Interviewer: The target is an HPr family phosphocarrier protein from Lachnospiraceae, and the binder is a nanobody.

Target sequence: MKNMNIYLNTPEDAINFVSTVSKVPYEADLSYGHCMVDAKSILGVLGMAVRKKAKLTIYGEKNMDEVAKELKRYAA

Starting nanobody: DVQLQESGGGLVQAGGSLRLSCAASGSTLEGYIVGWWRQAPGKEREFVARIYNGINTKLADSVKGRFTISIDSAENTLALQMNRLKPEDTAVYYCFAGGDDEYWGQGTQVTVSS

Here is the predicted structure of the unmutated complex.
Amino acid sequence: MKNMNIYLNTPEDAINFVSTVSKVPYEADLSYGHCMVDAKSILGVLGMAVRKKAKLTIYGEKNMDEVAKELKRYAA
Amino acid sequence: DVQLQESGGGLVQAGGSLRLSCAASGSTLEGYIVGWWRQAPGKEREFVARIYNGINTKLADSVKGRFTISIDSAENTLALQMNRLKPEDTAVYYCFAGGDDEYWGQGTQVTVSS
Repeated sequence: MKNMNIYLNTPEDAINFVSTVSKVPYEADLSYGHCMVDAKSILGVLGMAVRKKAKLTIYGEKNMDEVAKELKRYAA
Repeated sequence: DVQLQESGGGLVQAGGSLRLSCAASGSTLEGYIVGWWRQAPGKEREFVARIYNGINTKLADSVKGRFTISIDSAENTLALQMNRLKPEDTAVYYCFAGGDDEYWGQGTQVTVSS
């Protein structure tokens, strides 16, 4: 599995992030401290991660460089 | 370092149940994403389930409603209860613990006959 720190400055960033992650053919989580939400859930991401440095975890082994490139705009 | 050892695999008929266990040593599982992956012959290893911080669970769509993941903090063990098993659940099941580093067990074979 692969991890990446991300920062979503506005609710619009969160909406766009979820849209991007939803195209990934793997399960994904977004964590902040002891809290974890589905990274493909707009309600979860909006509730936990706006203006937080959070960790994205993707449960996939192939083509991870391509996924990381698409998500780089949210890198913290 | 965390060391992981799976047990509980075996042969079972379709519709049956198995319970896998994963004993952890070298560290507690607190703070890790812990769970199960599986690999069928000729296929990529795929995510099955994970638990975070002892209570936050996620299961792959293919096993939702049939599998349950849990952790026993006192025994420092992870469990996967597998019910209503199907032939497509046949695989080697790997326990994992992850964060910045990944720790994997040796795997336990589960075979589901029709």

Where do they meet?

Designer: On the target's strands and adjoining loops, where Met1, Met36 and Tyr59 offer packing surfaces and Glu27, Asp29 and Asp38 form an acidic patch. Numbering is sequential along each chain, without an antibody scheme. The structures and outcomes here are computed predictions, plausible but unconfirmed by measurement.

Interviewer: Each candidate faces the parent, the best design so far, and only an improvement replaces it. What does Y52M/F96L/G98L do?

Designer: It is much less likely to bind, by the model. It removes the binder's Tyr52 ring from target His34 and Met36, and its Phe96 ring from target Met1. Lost aromatic packing may matter, but no reliable pose emerges to tell.

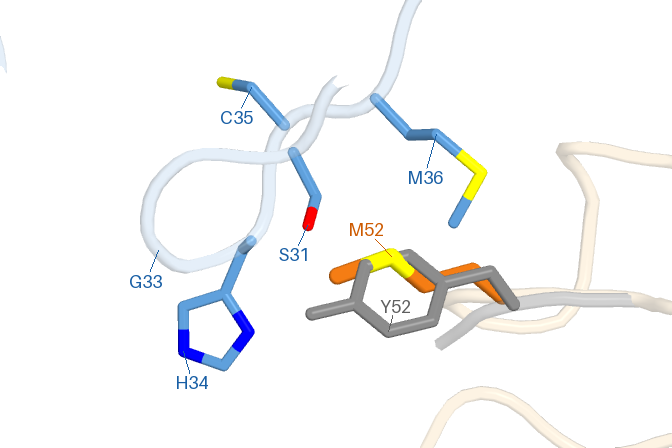
Y52M near target Gly33, His34 and Met36, with the old side chain gray, the new orange and target residues blue. Each close-up shows one of several predicted models, with close polar atoms joined by dashes; the description keeps to bonds found in a majority of the models.

Interviewer: And N56H/D100L?

Designer: Predicted binding is reduced. Binder position 56 moves its hydrogen bond along the target backbone from Met36 to His34, while Leu100 gives up a salt bridge to target Lys55. Either could contribute.

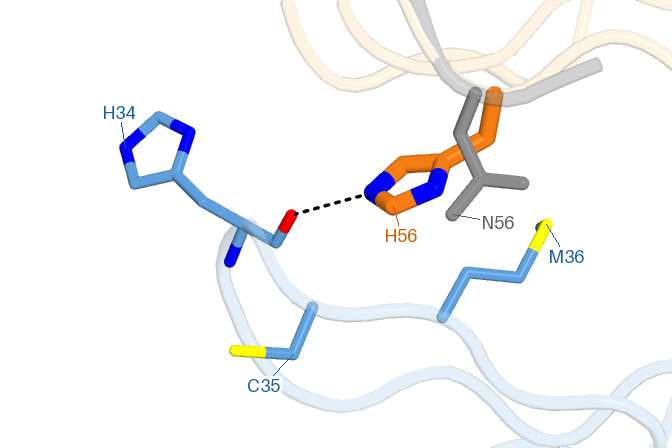
N56H beside target His34, Cys35 and Met36.

Interviewer: What about I33N/G98L?

Designer: Predicted affinity is higher, and this becomes the parent. Binder Asn33 keeps contact with target Met36 and hydrogen-bonds to Tyr59, where isoleucine only packed. Binder Leu98 rests against target Asn3 and Thr57, plausibly filling space that glycine left empty. Neither substitution can take sole credit.

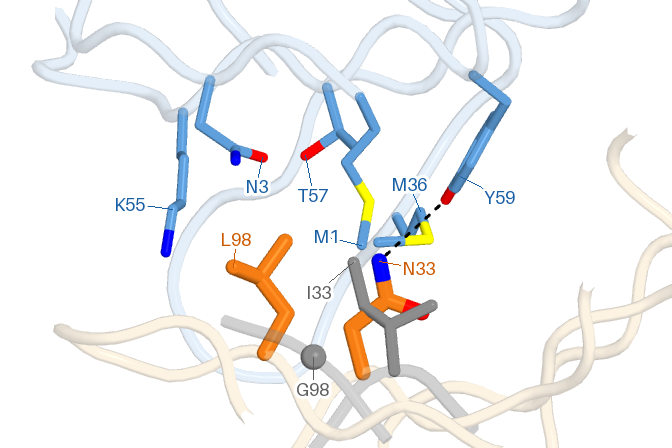
I33N/G98L with target Asn3, Met36, Thr57 and Tyr59.

Interviewer: How does K58T/G99Y fare?

Designer: Predicted affinity is lower. Binder Lys58 forms salt bridges with target Glu27, Asp29 and Asp38, which short, neutral threonine cannot. Binder position 99 keeps its backbone hydrogen bond to target Lys55, so the lost charge seems the likelier cause.

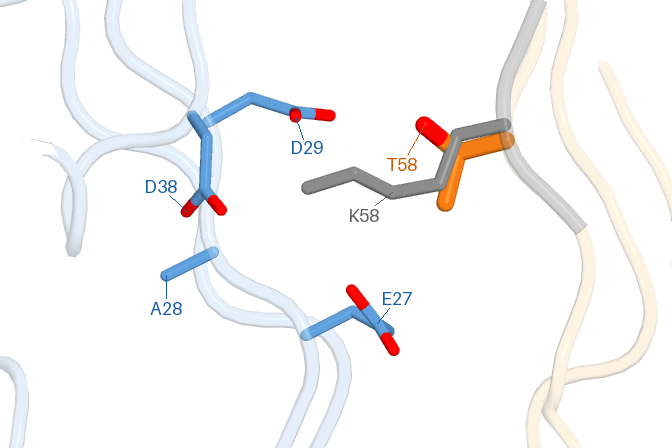
K58T facing target Glu27, Asp29 and Asp38.

Interviewer: And R50Y/N53Y/L98K?

Designer: Predicted binding is greatly reduced, with no dependable placement of the nanobody. In the parent, Arg50 pairs with target Asp29, Asn53 bonds to target His34, and Leu98 meets target Asn3 and Thr57. Disturbing any of these could be costly.

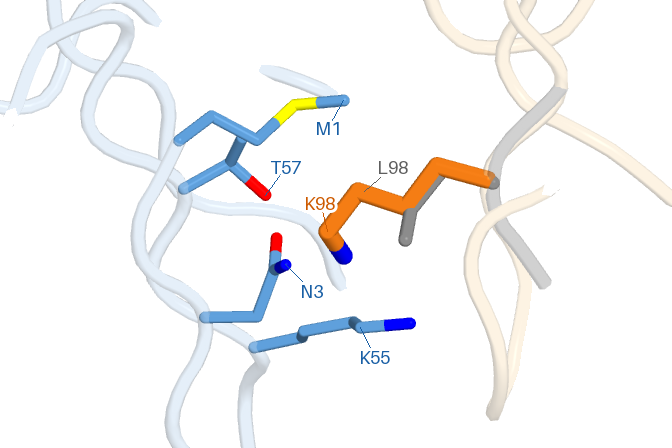
L98K laid onto the parent's pose, near target Asn3, Lys55 and Thr57.

Interviewer: What happens with Y52F/L98N/G99R?

Designer: This candidate is more likely to bind, by the model, and all three substitutions carry forward. Binder Phe52 loses tyrosine's hydrogen bond to the target Gly33 backbone but still covers His34, Cys35 and Met36. Binder Asn98 trades leucine's packing for contact with target Met1 and a hydrogen bond to Asn3, which binder Glu102 now also bonds. Binder Arg99 retains the backbone bond to target Lys55. Polar partners may suit the target's Asn3 amide, though the effects are not separated.

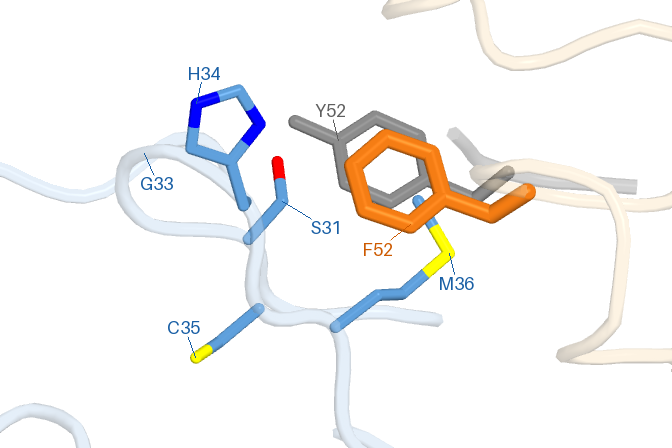
Y52F with target Gly33, His34, Cys35 and Met36.

Interviewer: And G31D/D101E?

Designer: Predicted binding is essentially unchanged, so the parent stays. Neither binder position touches the target consistently, before or after.

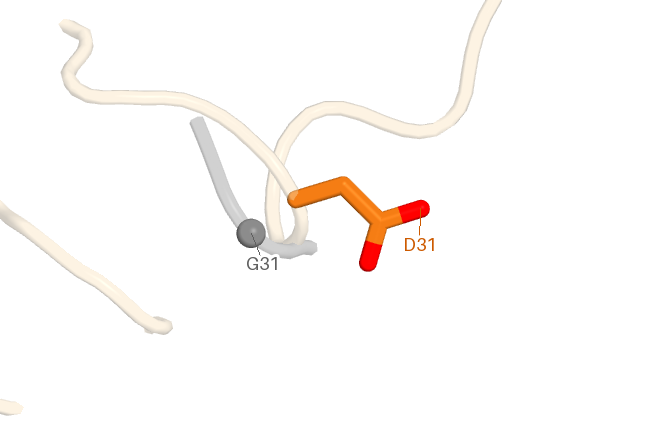
G31D, with no target residue near enough to draw.

Interviewer: What about N33I/N53D/E102T?

Designer: Predicted affinity is about the same. Binder Ile33 exchanges the bond to target Tyr59 for packing against Thr57, and binder Asp53 bonds to the side chain of target His34 instead of its backbone. Binder Thr102 loses the bond to target Asn3, but new hydrogen bonds nearby may compensate.

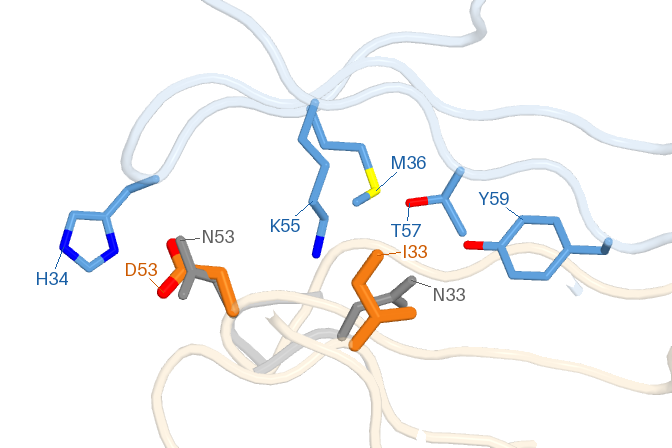
N33I/N53D with target His34, Met36, Thr57 and Tyr59.

Interviewer: And N33I/N53D/I55V?

Designer: It is about as likely to bind, by the model. Binder Ile33 lies against target Met36, Thr57 and Tyr59, perhaps offsetting its lost hydrogen bond. Binder Asp53 bonds to target His34, while position 55 makes no lasting contact either way.

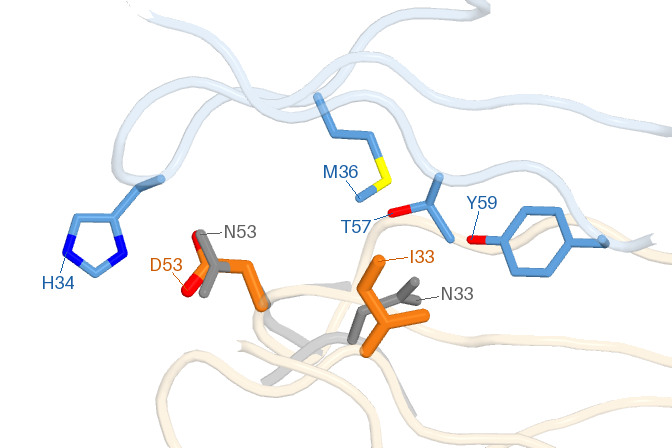
N33I/N53D beside target His34, Met36 and Tyr59.

Interviewer: How about N33I/N53D/D101E?

Designer: Predicted binding holds level. In the binder, Ile33 again replaces a hydrogen bond with packing, Asp53 reaches target His34, and Glu101 stays unengaged.

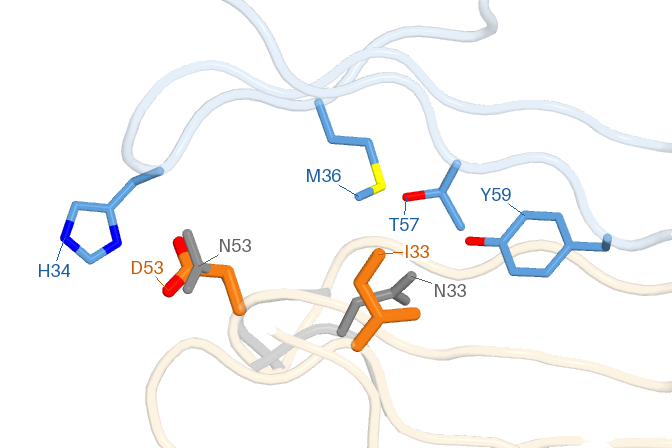
N33I/N53D near target His34, Thr57 and Tyr59.

Interviewer: What does R50K/F52K/N56Y do?

Designer: Predicted binding is reduced. Binder Lys50 keeps the salt bridge to target Asp29 but loses Met36, and binder Lys52 loses target His34 and Cys35. Binder Tyr56 swaps its bond to the target Met36 backbone for bonds to Asp29 and the Asp38 backbone. Lysines may cover this surface less well than arginine's flat tip and phenylalanine's ring.

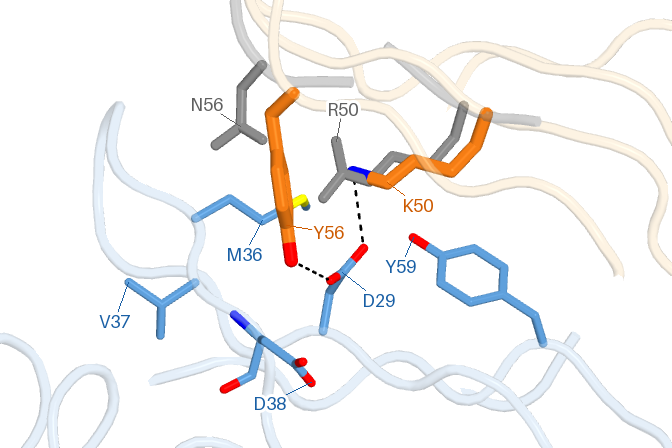
N56Y/R50K with target Asp29, Met36, Asp38 and Tyr59.

Interviewer: And R50I/N53S?

Designer: Predicted affinity is far lower. The nanobody shifts: its Ile50 meets target Met1, and its Ser53 loses target His34. Isoleucine cannot pair with target Asp29, suggesting that arginine helps hold the pose.

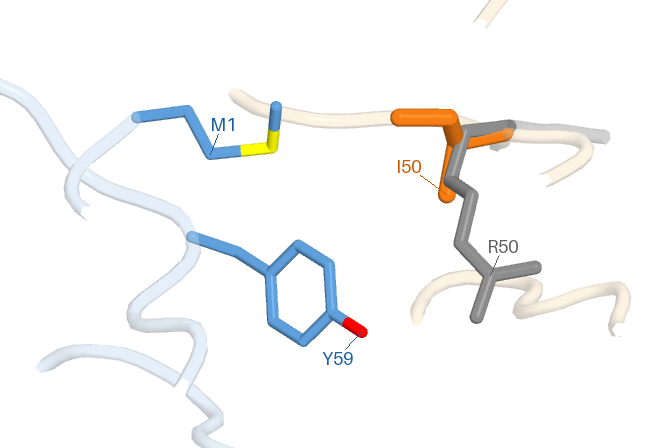
R50I near target Met1 and Tyr59, with the parent laid onto the new pose.

Interviewer: What about N33I/N53D alone?

Designer: Predicted binding is effectively unchanged. Binder Ile33 packs against target Tyr59 in place of bonding, and binder Asp53 only grazes target His34, so the bond there appears dispensable.

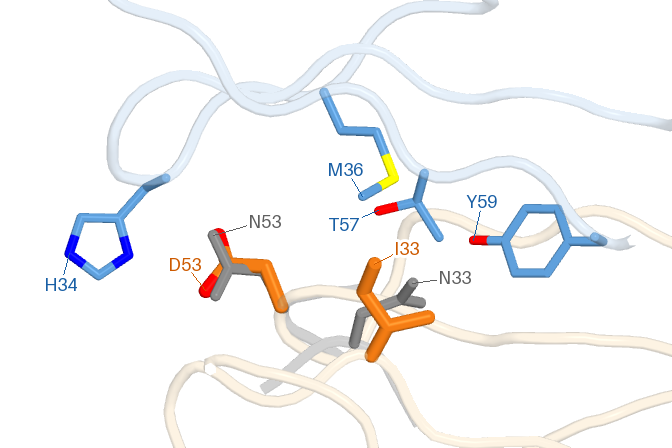
N33I/N53D facing target His34, Met36 and Tyr59.

Interviewer: How does N33L/K58R/E102W fare?

Designer: By the model, it is much less likely to bind. Binder Arg58 preserves lysine's salt bridges. Binder Leu33 and Trp102 replace hydrogen bonds to target Tyr59 and Asn3 with packing, but other candidates lose those bonds harmlessly. The contacts don't explain so large a drop.

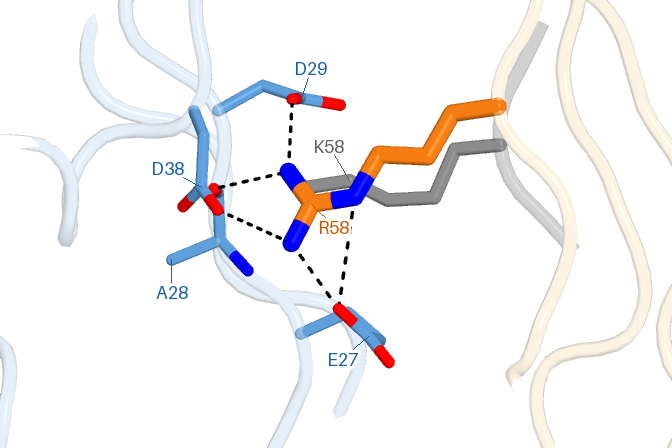
K58R beside target Glu27, Asp29 and Asp38.

Interviewer: And N53D/E102T?

Designer: Predicted affinity is similar to the parent's. Binder Asp53 merely brushes target His34, and binder Thr102 keeps target Met1 while releasing Asn3. Neither lost hydrogen bond seems essential.

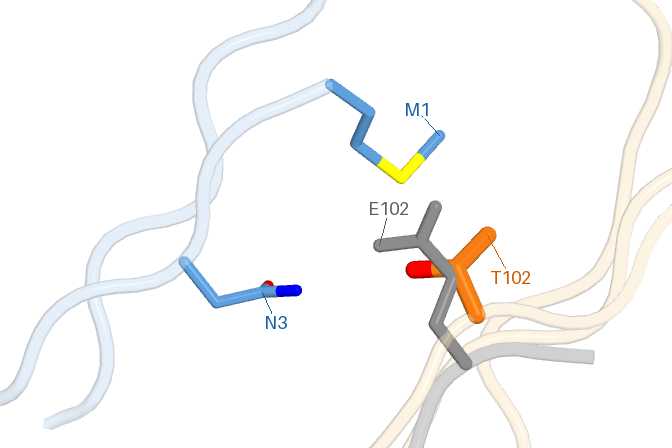
E102T near target Met1 and Asn3.

Interviewer: What about N33I/N53G/D101E?

Designer: Predicted binding stays about the same. Binder Ile33 again trades bonding for packing, and neither Gly53 nor Glu101 holds a contact. Position 53 apparently needs no side chain here.

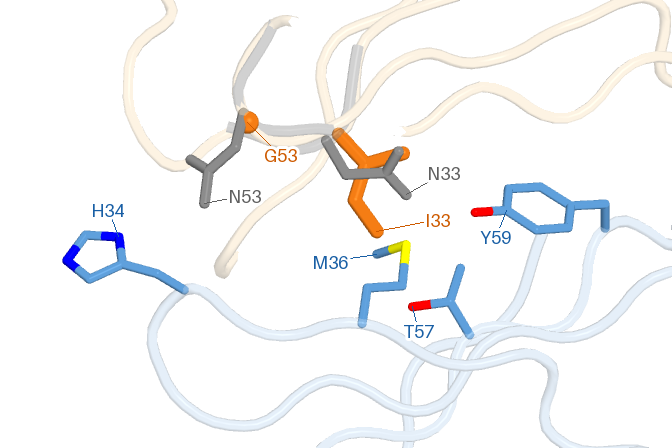
N33I/N53G with target His34, Met36, Thr57 and Tyr59.

Interviewer: And R50W/N56G/R99D?

Designer: Predicted binding is sharply reduced, and no trustworthy pose appears. The binder loses Arg50, which pairs with target Asp29, and Asn56, which bonds to the target Met36 backbone, while its position 99 reverses charge. The missing salt bridge is one plausible cause.

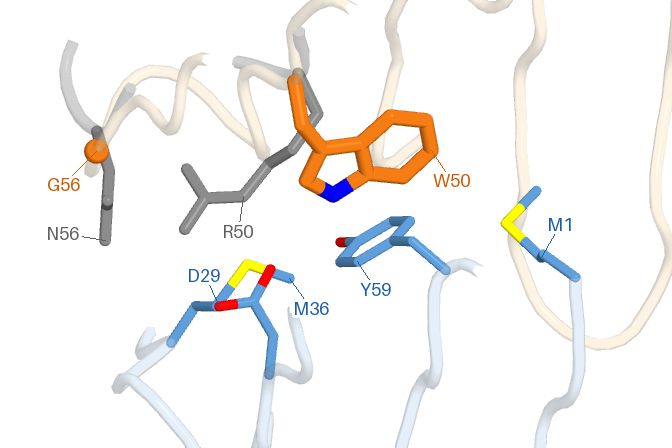
R50W/N56G laid onto the parent's pose, near target Asp29, Met36 and Tyr59.

Interviewer: Which design comes out best?

Designer: The one carrying I33N/Y52F/G98N/G99R relative to the start. Its predicted affinity is far higher, and its interface is confidently modelled.

Final nanobody: DVQLQESGGGLVQAGGSLRLSCAASGSTLEGYNVGWWRQAPGKEREFVARIFNGINTKLADSVKGRFTISIDSAENTLALQMNRLKPEDTAVYYCFANRDDEYWGQGTQVTVSS

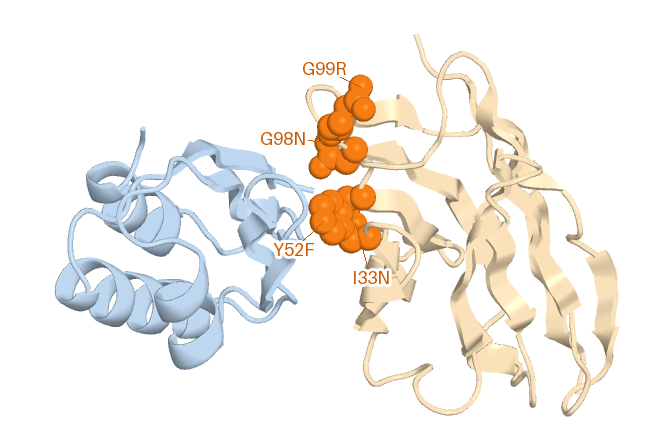
The final complex, target pale blue and binder pale orange, with side chains that differ from the start as orange spheres.

Interviewer: What does this target want from a binder?

Designer: The predictions favor positive charge from binder Arg50 and Lys58 at the acidic patch, an aromatic ring at binder position 52 over target His34 and Met36, and binder Asn56 against the Met36 backbone. The nanobody's framework residues Trp37 and Phe47, never varied, rest on target Tyr59. Near target Met1 and Asn3, the favored binder has Phe96 and Asn98. Its position 33 accepts asparagine or isoleucine, and 53 accepts asparagine, aspartate or glycine.

Because substitutions come in groups, these preferences are inferences. The predictions argue against replacing binder Lys58 or Asn56, against losing the ring at 52, and most strongly against putting an uncharged hydrophobic or aromatic side chain in place of Arg50.